Substitutions in an antibody Fv against a gammaproteobacterial AAA ATPase

Our target was an AAA ATPase from Gammaproteobacteria: MKKILIIGNSGSGKSWLSEQLSRKLQLQEVNLDSIVWEPGGYNRKRSPEAIEDEIASLRTQHSWVIEGVFGALAEQLIPSADTLLFLDLEWSVCESSLHARGSESSKQLDVEQAEKNFSELLQWASEYSERESKSSWQFHQLLFNDFHGKKIRFATRSQVNSFVAETTC

Our starting binder was an antibody Fv: VH: QVQLVQSGAEVKKPGSSVKVSCKASGYTFVLRDIHWVRQAPGQGLEWMGIIYPLDRETYYNQRFKGRVTITADESTSTAYMELSSLRSEDTAVYYCARGIGSGTRIEYWGQGTLVTVSS VL: DIVMTQTPLSLSVTPGQPASISCRSSQSLVNSGGKTYLHWYLQKPGQSPQLLIYKVSNRFSGVPDRFSGSGSGTDFTLKISRVEAEDVGVYYCMQGLQKPYTFGQGTKLEIK

Predicted starting complex, target first:
């Protein structure tokens, strides 16, 4: 495993899994959110050209672990990936993780606004299986089904933890 | 409070283009789809297309293929619909509307923009 | 494209009486997950459309309980148990199952 792509809902543990694999396998870690957004949250999206350039650069690199909810970007990386990991956890698990994470970057901001932003994110994440965009369960399922390399679907955190424990350099 | 405020009425000549803006407020703009729907005088509703600002993904009604372009500017929370090669039959009220991906229902509508195409 | 057909196209109702509007789709509006993507809208005179009922029978926030929706597959009904003066306008059904999304022709409700 040298080019690992991780997909799944918000709160499914993609970032944690990415970090574990990056450390164990000595891979460059990439979060698709960091490609899409300027620093400071969801309100400043990078230009289409800047995103496209970053994706093109990643396709030429030797190794990486890349994670995100953005199925359209994941689709562009699929031809370069040797491994596809789908964190297909139940919403209740994702919901618990989102609540436990808390608000990191907004602790100094208006408490009422931070609560509204989190509530909106939570609702959006709860719609994962019903959304029709490429950032949805249906599209992630399609990418997983069509992938011809090494692929694993995880339904539980225990399965994810076992996979990490069994992964050796 | 969710609010969609559209640009003002326009009078256009056949063959020209129109670009209608739709400024969203009261929610996180990139998390919800924006639909465009038009209504000719005395007629029903016609769906024109959709943008998912988070993915910048668009889908168009094939009846408008090649003439309609839907875009979004996330920094201003504004969606745009441009209709080119205007004809007199394009005279209508144009609505933007916010949807939810759960069953693709349209929940909140802008006030509408009358576009009149006359020679 | 999915064709949506409403009946009647016009309806004149005495205040306080019930009203019923039918909507028929050219194909089933049920997705692979068993959900039915049929929605109802009201356009009051001089106003933008507003959502009344989503996914057959769910009332949108702020919609009075005198409005109810029912049906399955291809045949759907919007009912108003007691028509009030504020209910005047054009009612549309809409399918949200597949693009292009399509509306019925509209049913104009008037008060006698």

Numbering runs sequentially along each chain. Binder residues are labelled heavy or light, and all others belong to the target.

The site had a hydrophobic centre, Trp37, Phe70 and Trp124, covered by heavy CDR1 and CDR2. Around it lay Lys45, a loop bearing Ser133, Lys134 and Ser135, and an acidic rim of Glu120, Glu127, Glu130 and Glu132. Every structure and binding verdict here came from computation rather than experiment. Each round modified the best design so far, the incumbent.

1. Heavy p.Leu54Gln replaced a leucine resting against the hydrophobic centre, and light p.Lys35Val removed a salt bridge to Glu130. When they were introduced, predicted binding declined sharply. No reliable pose emerged, and either loss could have been responsible.

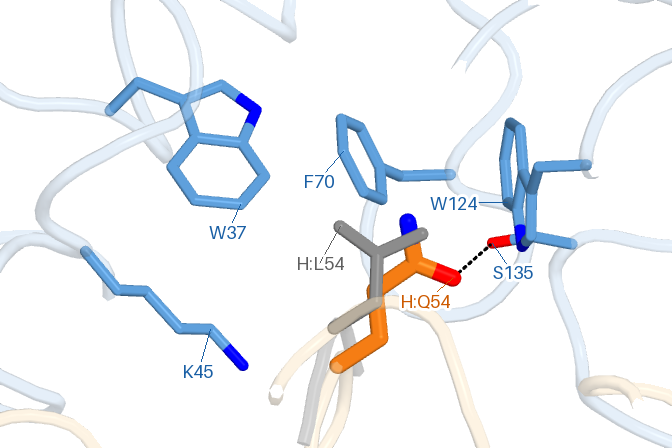
Heavy p.Leu54Gln is shown near target Trp37, Phe70 and Trp124, with the old side chain gray, the new one orange and target residues blue. Each close-up shows one of several predicted models, with close polar atoms joined by dashes; a bond that most other predictions lack is treated as absent in the text.

2. Heavy p.Leu31Glu changed a leucine touching Glu120 and Trp124, and heavy p.Gly101Ser a glycine grazing Glu130 and Arg131. The pair rendered the modelled binder far less sticky. Its placement was uncertain, but a carboxylate beside Glu120 would plausibly be repelled.

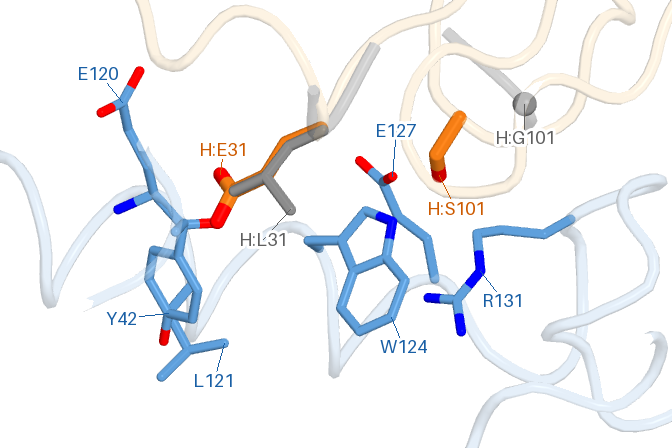
Heavy p.Leu31Glu and p.Gly101Ser are overlaid on the incumbent's pose near target Glu120, Trp124 and Arg131.

3. Heavy p.Tyr27Glu, p.Tyr52Phe and p.Leu54Trp altered residues that respectively brushed Glu120, met Ser133 and covered the centre. Predicted affinity decreased greatly, with no dependable pose. Tryptophan may have been too bulky for the leucine's space, although its effect was not isolated.

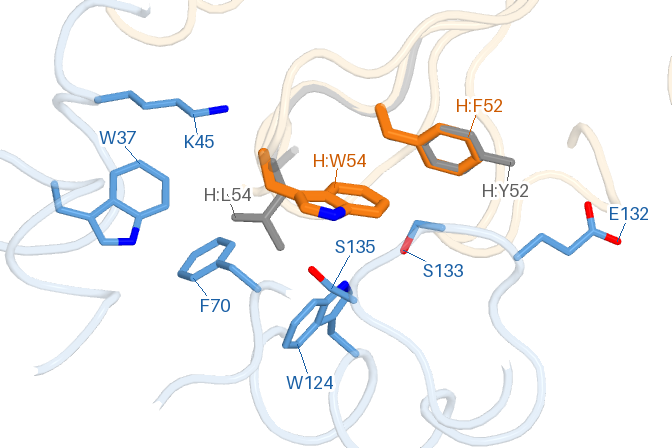
Heavy p.Leu54Trp and p.Tyr52Phe are overlaid on the incumbent's pose near target Trp37, Phe70 and Ser133.

4. Heavy p.Leu31Lys and p.Leu54His exchanged both leucines touching Trp124. What we saw in the prediction was much looser binding and no settled complex. Polar side chains probably made poor partners for this aromatic surface.

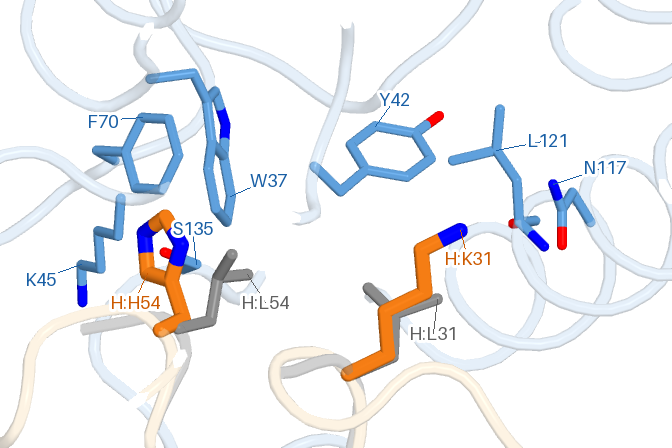
Heavy p.Leu31Lys and p.Leu54His are overlaid on the incumbent's pose near target Trp37, Tyr42 and Phe70.

5. We evaluated heavy p.Thr28Leu, p.Pro53Arg and p.Asp55Ala. Threonine had hydrogen-bonded to Glu120, the proline backbone to Lys45, and aspartate to Ser133 and Ser135. This binder was predicted to bind far more weakly and could not be placed confidently. Lost hydrogen bonds or arginine's charge near Lys45 might explain that.

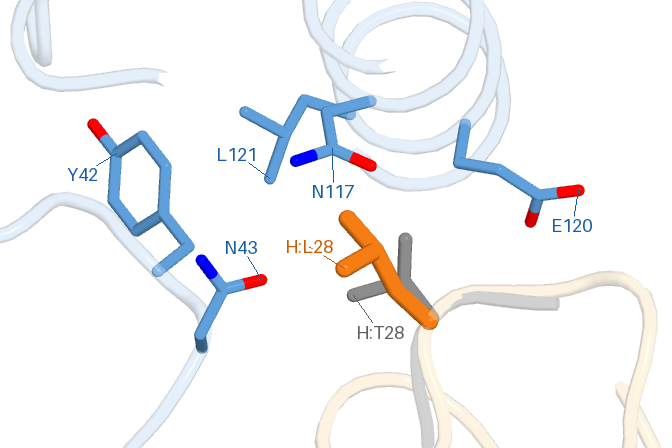
Heavy p.Thr28Leu is shown near target Asn43, Asn117 and Glu120.

6. Heavy p.Leu31Trp enlarged the residue against Glu120 and Trp124, while light p.Lys35His and p.Tyr101Arg replaced partners of Glu130 and Glu132. When these went in, computed binding declined steeply. Without a trustworthy pose, contacts offered no explanation, and the starting design remained the incumbent.

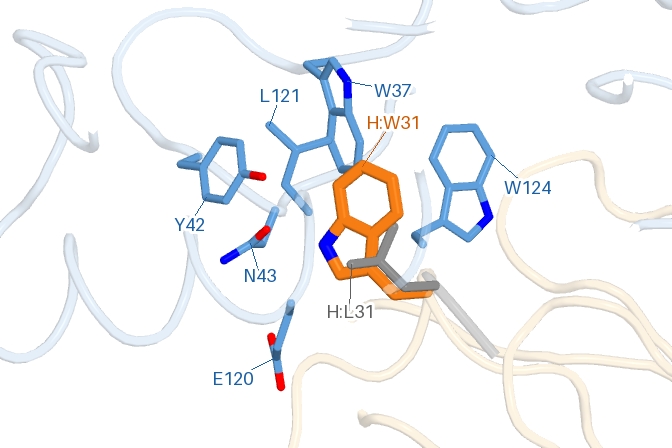
Heavy p.Leu31Trp is shown near target Tyr42, Glu120 and Trp124.

7. Next came heavy p.Leu31Phe, p.Asp55Ile and p.Arg56Asp. Leucine had touched Glu120 and Trp124, and aspartate the loop serines. Arginine had bonded to the Arg46 backbone while lying against Pro48 and the like-charged Lys45. The substitutions rendered the modelled binder far stickier, making it the incumbent. Phenylalanine additionally reached Tyr42 and Leu121, isoleucine met Val36 and Phe70, and the new aspartate formed a salt bridge with Lys45. Broader packing and charge complementarity could both have helped.

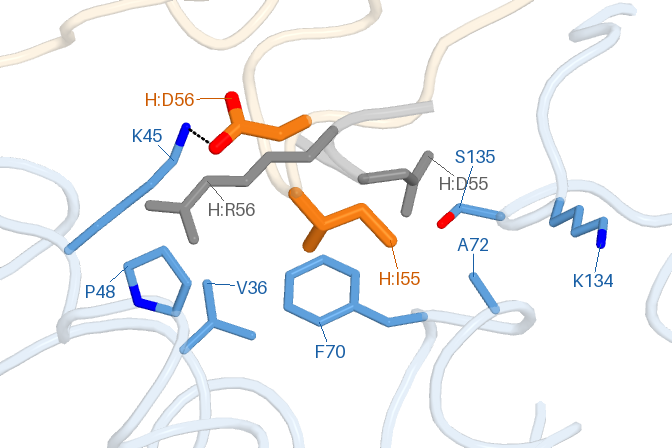
Heavy p.Asp55Ile and p.Arg56Asp are shown near target Val36, Lys45 and Phe70.

8. Light p.Tyr37Ser in CDR1 and p.Lys99Arg in CDR3 changed residues that now only skimmed Glu132. Predicted affinity increased, and both were carried forward. Serine made no lasting contact, but arginine engaged both the carboxylate and backbone of Glu132. That grip may have outweighed the lost bridge from light Lys35 to Glu130.

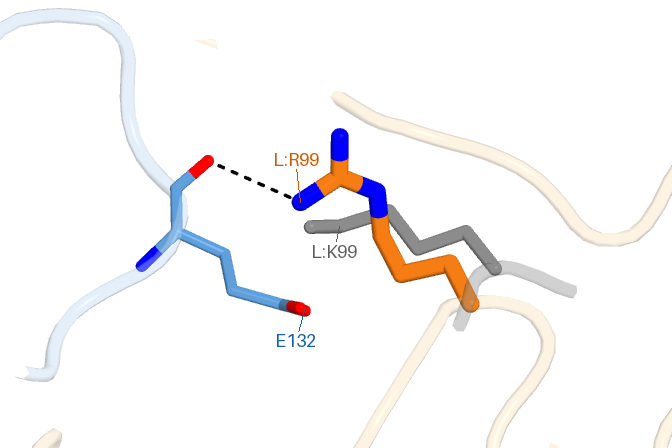
Light p.Lys99Arg is shown beside target Glu132.

9. Heavy p.Phe31Trp replaced the ring against Tyr42, Glu120, Leu121 and Trp124. Heavy p.Glu57Lys and p.Tyr59Trp changed residues that respectively bonded to and grazed Lys134. We saw much looser predicted binding, with no credible pose. Oversized rings or repulsion from Lys134 were possible causes.

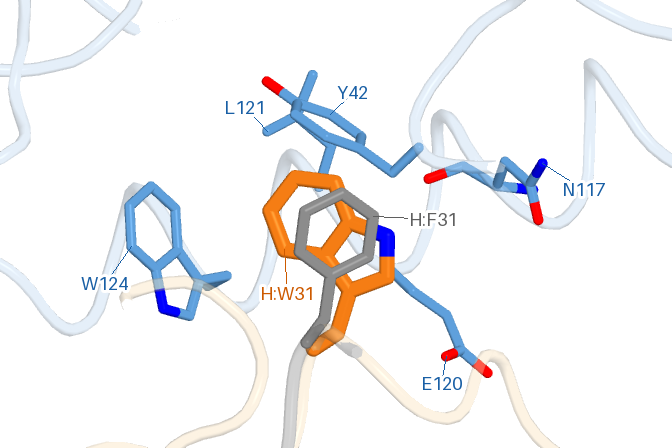
Heavy p.Phe31Trp is overlaid on the incumbent's pose near target Tyr42, Leu121 and Trp124.

10. We evaluated light p.Gln98Lys and p.Tyr101Leu, where glutamine had scarcely reached Glu132 and tyrosine had hydrogen-bonded to it. This binder was expected to bind more weakly than the incumbent. Neither new residue held the target, suggesting that the tyrosine's reach and hydroxyl mattered.

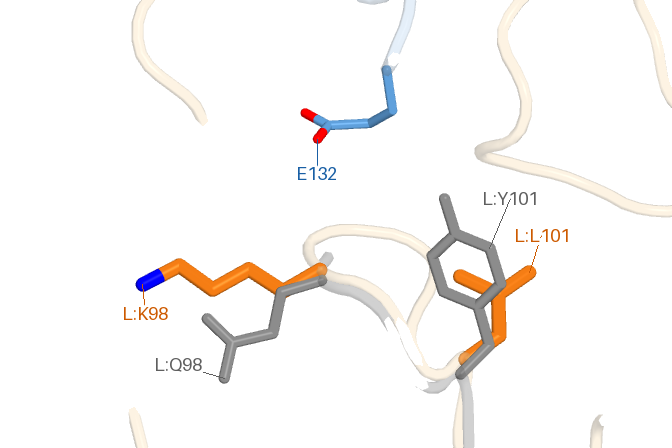
Light p.Gln98Lys and p.Tyr101Leu are shown with target Glu132.

11. Heavy p.Ile55Asp, p.Asp56Arg and p.Glu57Asp replaced the isoleucine on Val36 and Phe70, the bridge to Lys45, and the glutamate against Ser133 and Lys134. When they were introduced, predicted binding held about steady, and the incumbent stayed. The two restored residues recovered their starting contacts, while heavy Asp57 kept the bond to the Lys134 backbone. This hinted, without proof, that heavy Phe31 had supplied much of the gain in round 7.

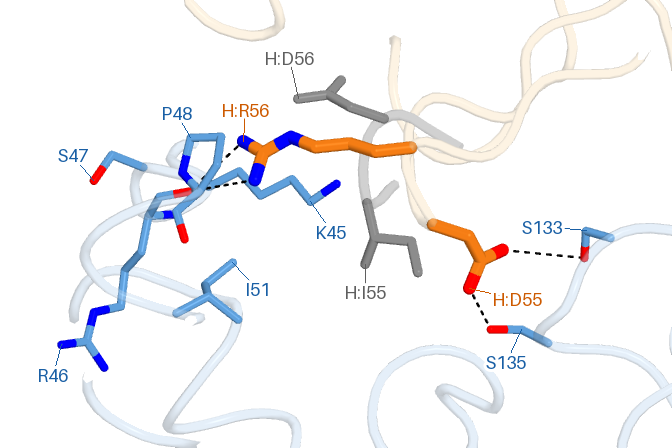
Heavy p.Ile55Asp and p.Asp56Arg are shown near target Lys45, Ser133 and Ser135.

12. Heavy p.Arg32Tyr removed a bridge to Glu127, heavy p.Thr104Ile changed a residue brushing Glu130 and Glu132, and light p.Leu29Val changed one without stable contact. They rendered the modelled binder less sticky. Tyrosine leaned on Glu120, and neither of the others engaged. Losing a positive charge at the acidic rim was a likely cost.

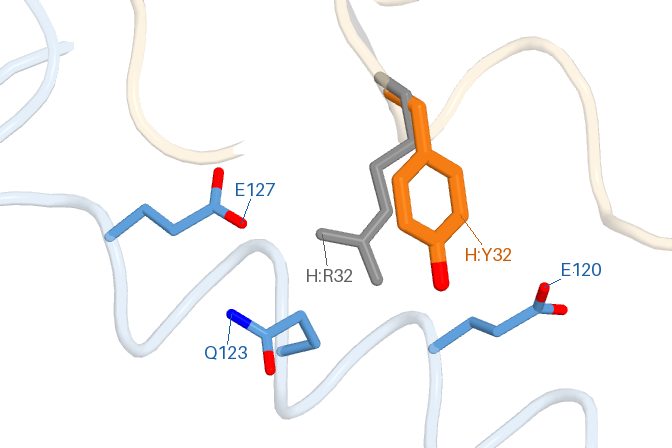
Heavy p.Arg32Tyr is shown near target Glu120, Gln123 and Glu127.

13. Heavy p.Val30Ala trimmed a residue on Trp37, heavy p.Ile55Asp replaced one on Val36 and Phe70, and heavy p.Ile100Thr changed one grazing Glu127. Computed affinity increased, giving a new incumbent. Alanine and threonine kept the old contacts, and aspartate regained Ser133 and Ser135. Heavy Phe31 now reached Trp37, and heavy Arg32 switched from Glu127 to Glu120. Perhaps the smaller alanine let CDR1 settle, but the credit belonged to the set.

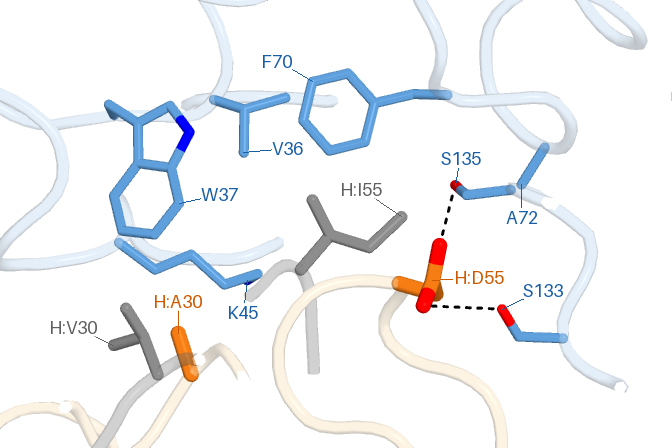
Heavy p.Val30Ala and p.Ile55Asp are shown near target Trp37, Ser133 and Ser135.

14. Heavy p.Phe31Tyr added a hydroxyl to the ring spanning Trp37, Tyr42, Glu120, Leu121 and Trp124, and light p.Lys35Asp reversed a charge just reaching Glu130. We saw roughly steady predicted binding, so neither was kept. Tyrosine lost Tyr42 and Leu121, and aspartate faced a like charge in Glu130. New hydrogen bonds elsewhere may have compensated.

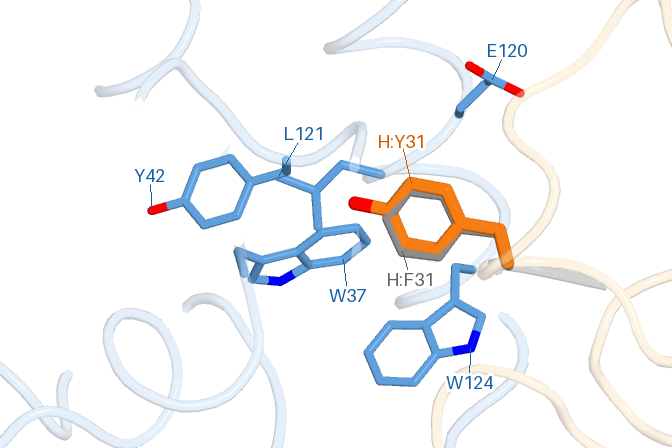
Heavy p.Phe31Tyr is shown near target Trp37, Glu120 and Trp124.

15. We evaluated heavy p.Tyr27Met, p.Asp55Tyr and p.Ser102Arg. Tyrosine had brushed Glu120, aspartate had held the loop serines, and serine had touched Glu127, Glu130 and the Glu132 backbone. This binder was predicted to bind more weakly. Methionine stayed peripheral, heavy Tyr55 bonded to Asp33 amid Val36, Val69 and Phe70, and arginine bonded to Ser126. These contacts apparently did not repay the lost hydrogen bonds to the target loop.

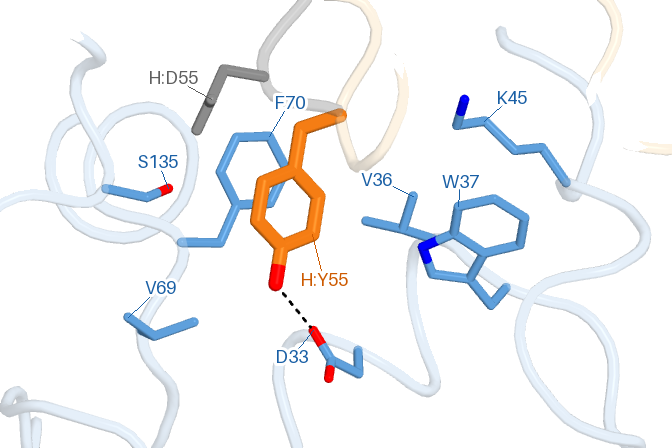
Heavy p.Asp55Tyr is shown near target Asp33, Val36, Val69 and Phe70.

16. Heavy p.Arg32Ser, p.Asp56Gln and p.Glu57Gln neutralised the partners of Glu120, Lys45 and Lys134, respectively. When they entered the incumbent, modelled binding declined sharply. The first two lost their hold and the third kept only faint contact, suggesting that these charged residues mattered collectively.

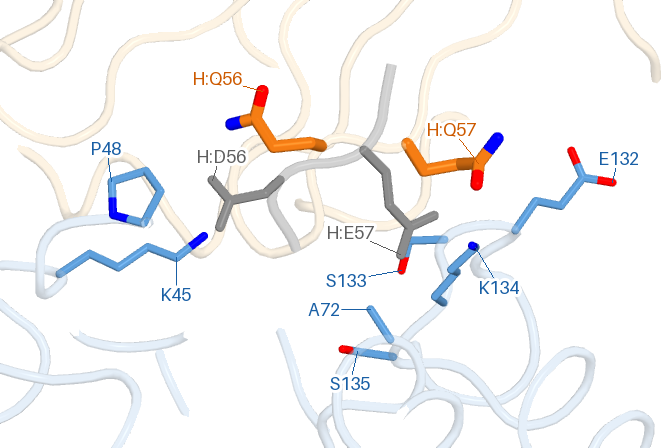
Heavy p.Asp56Gln and p.Glu57Gln are shown near target Lys45, Ser133 and Lys134.

17. Heavy p.Asp33Glu changed a residue without lasting contact, heavy p.Asp56Arg replaced the bridge to Lys45, and light p.Tyr101Leu removed a hydrogen bond to Glu132. Together they rendered the modelled binder far less sticky. Glutamate and leucine did not engage, while arginine regained the Arg46 backbone beside the positive Lys45. Because that arginine had been tolerated in round 11, the drop probably reflected the combination, including the missing tyrosine.

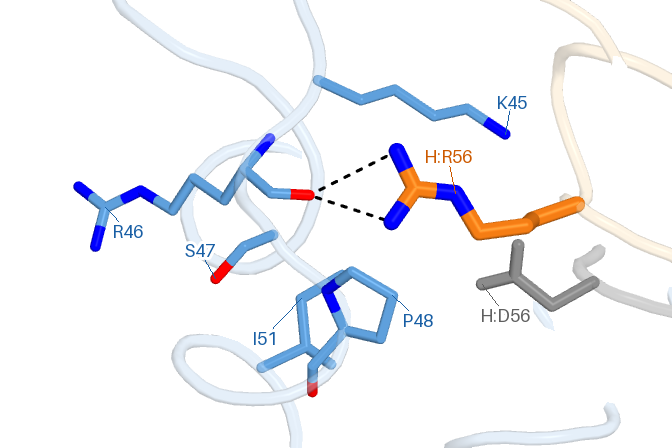
Heavy p.Asp56Arg is shown near target Lys45, Arg46 and Pro48.

The best design came from round 13: VH: QVQLVQSGAEVKKPGSSVKVSCKASGYTFAFRDIHWVRQAPGQGLEWMGIIYPLDDETYYNQRFKGRVTITADESTSTAYMELSSLRSEDTAVYYCARGTGSGTRIEYWGQGTLVTVSS VL: DIVMTQTPLSLSVTPGQPASISCRSSQSLVNSGGKTSLHWYLQKPGQSPQLLIYKVSNRFSGVPDRFSGSGSGTDFTLKISRVEAEDVGVYYCMQGLQRPYTFGQGTKLEIK

It carried heavy p.Val30Ala, p.Leu31Phe, p.Arg56Asp and p.Ile100Thr, with light p.Tyr37Ser and p.Lys99Arg. Its interface was confidently modelled, and its predicted binding far exceeded that of the start.

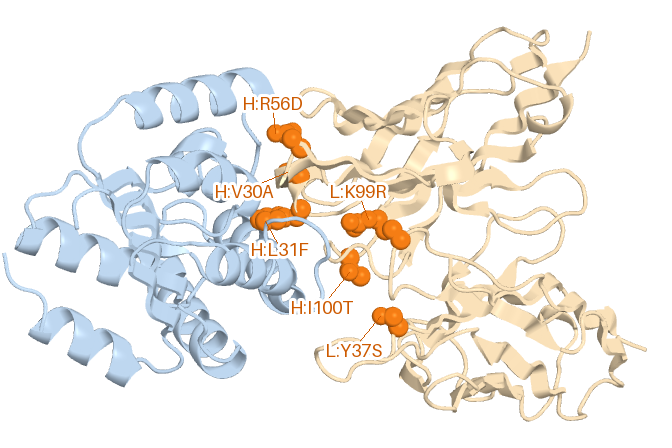
The final complex is shown with the target pale blue, the binder pale orange and side chains differing from the start as orange spheres.

So what did this target want? At the hydrophobic centre, the predictions favored heavy Leu54 and a single aromatic ring at heavy 31, phenylalanine or tyrosine, with alanine fitting at heavy 30. Nearby they favored an acidic heavy CDR2: heavy Asp55 for Ser133 and Ser135, heavy Asp56 for Lys45, and heavy Glu57 for Lys134. Some backgrounds also accommodated heavy Ile55, heavy Arg56 or heavy Asp57. Along the acidic rim, they favored cations and hydrogen-bond donors, notably heavy Arg32, light Arg99 and light Tyr101.

The predictions argued against charge or tryptophan at heavy 31, polar or bulkier residues at heavy 54, and stripping away the rim's partners. Because substitutions always came in groups, each of these preferences remained an inference.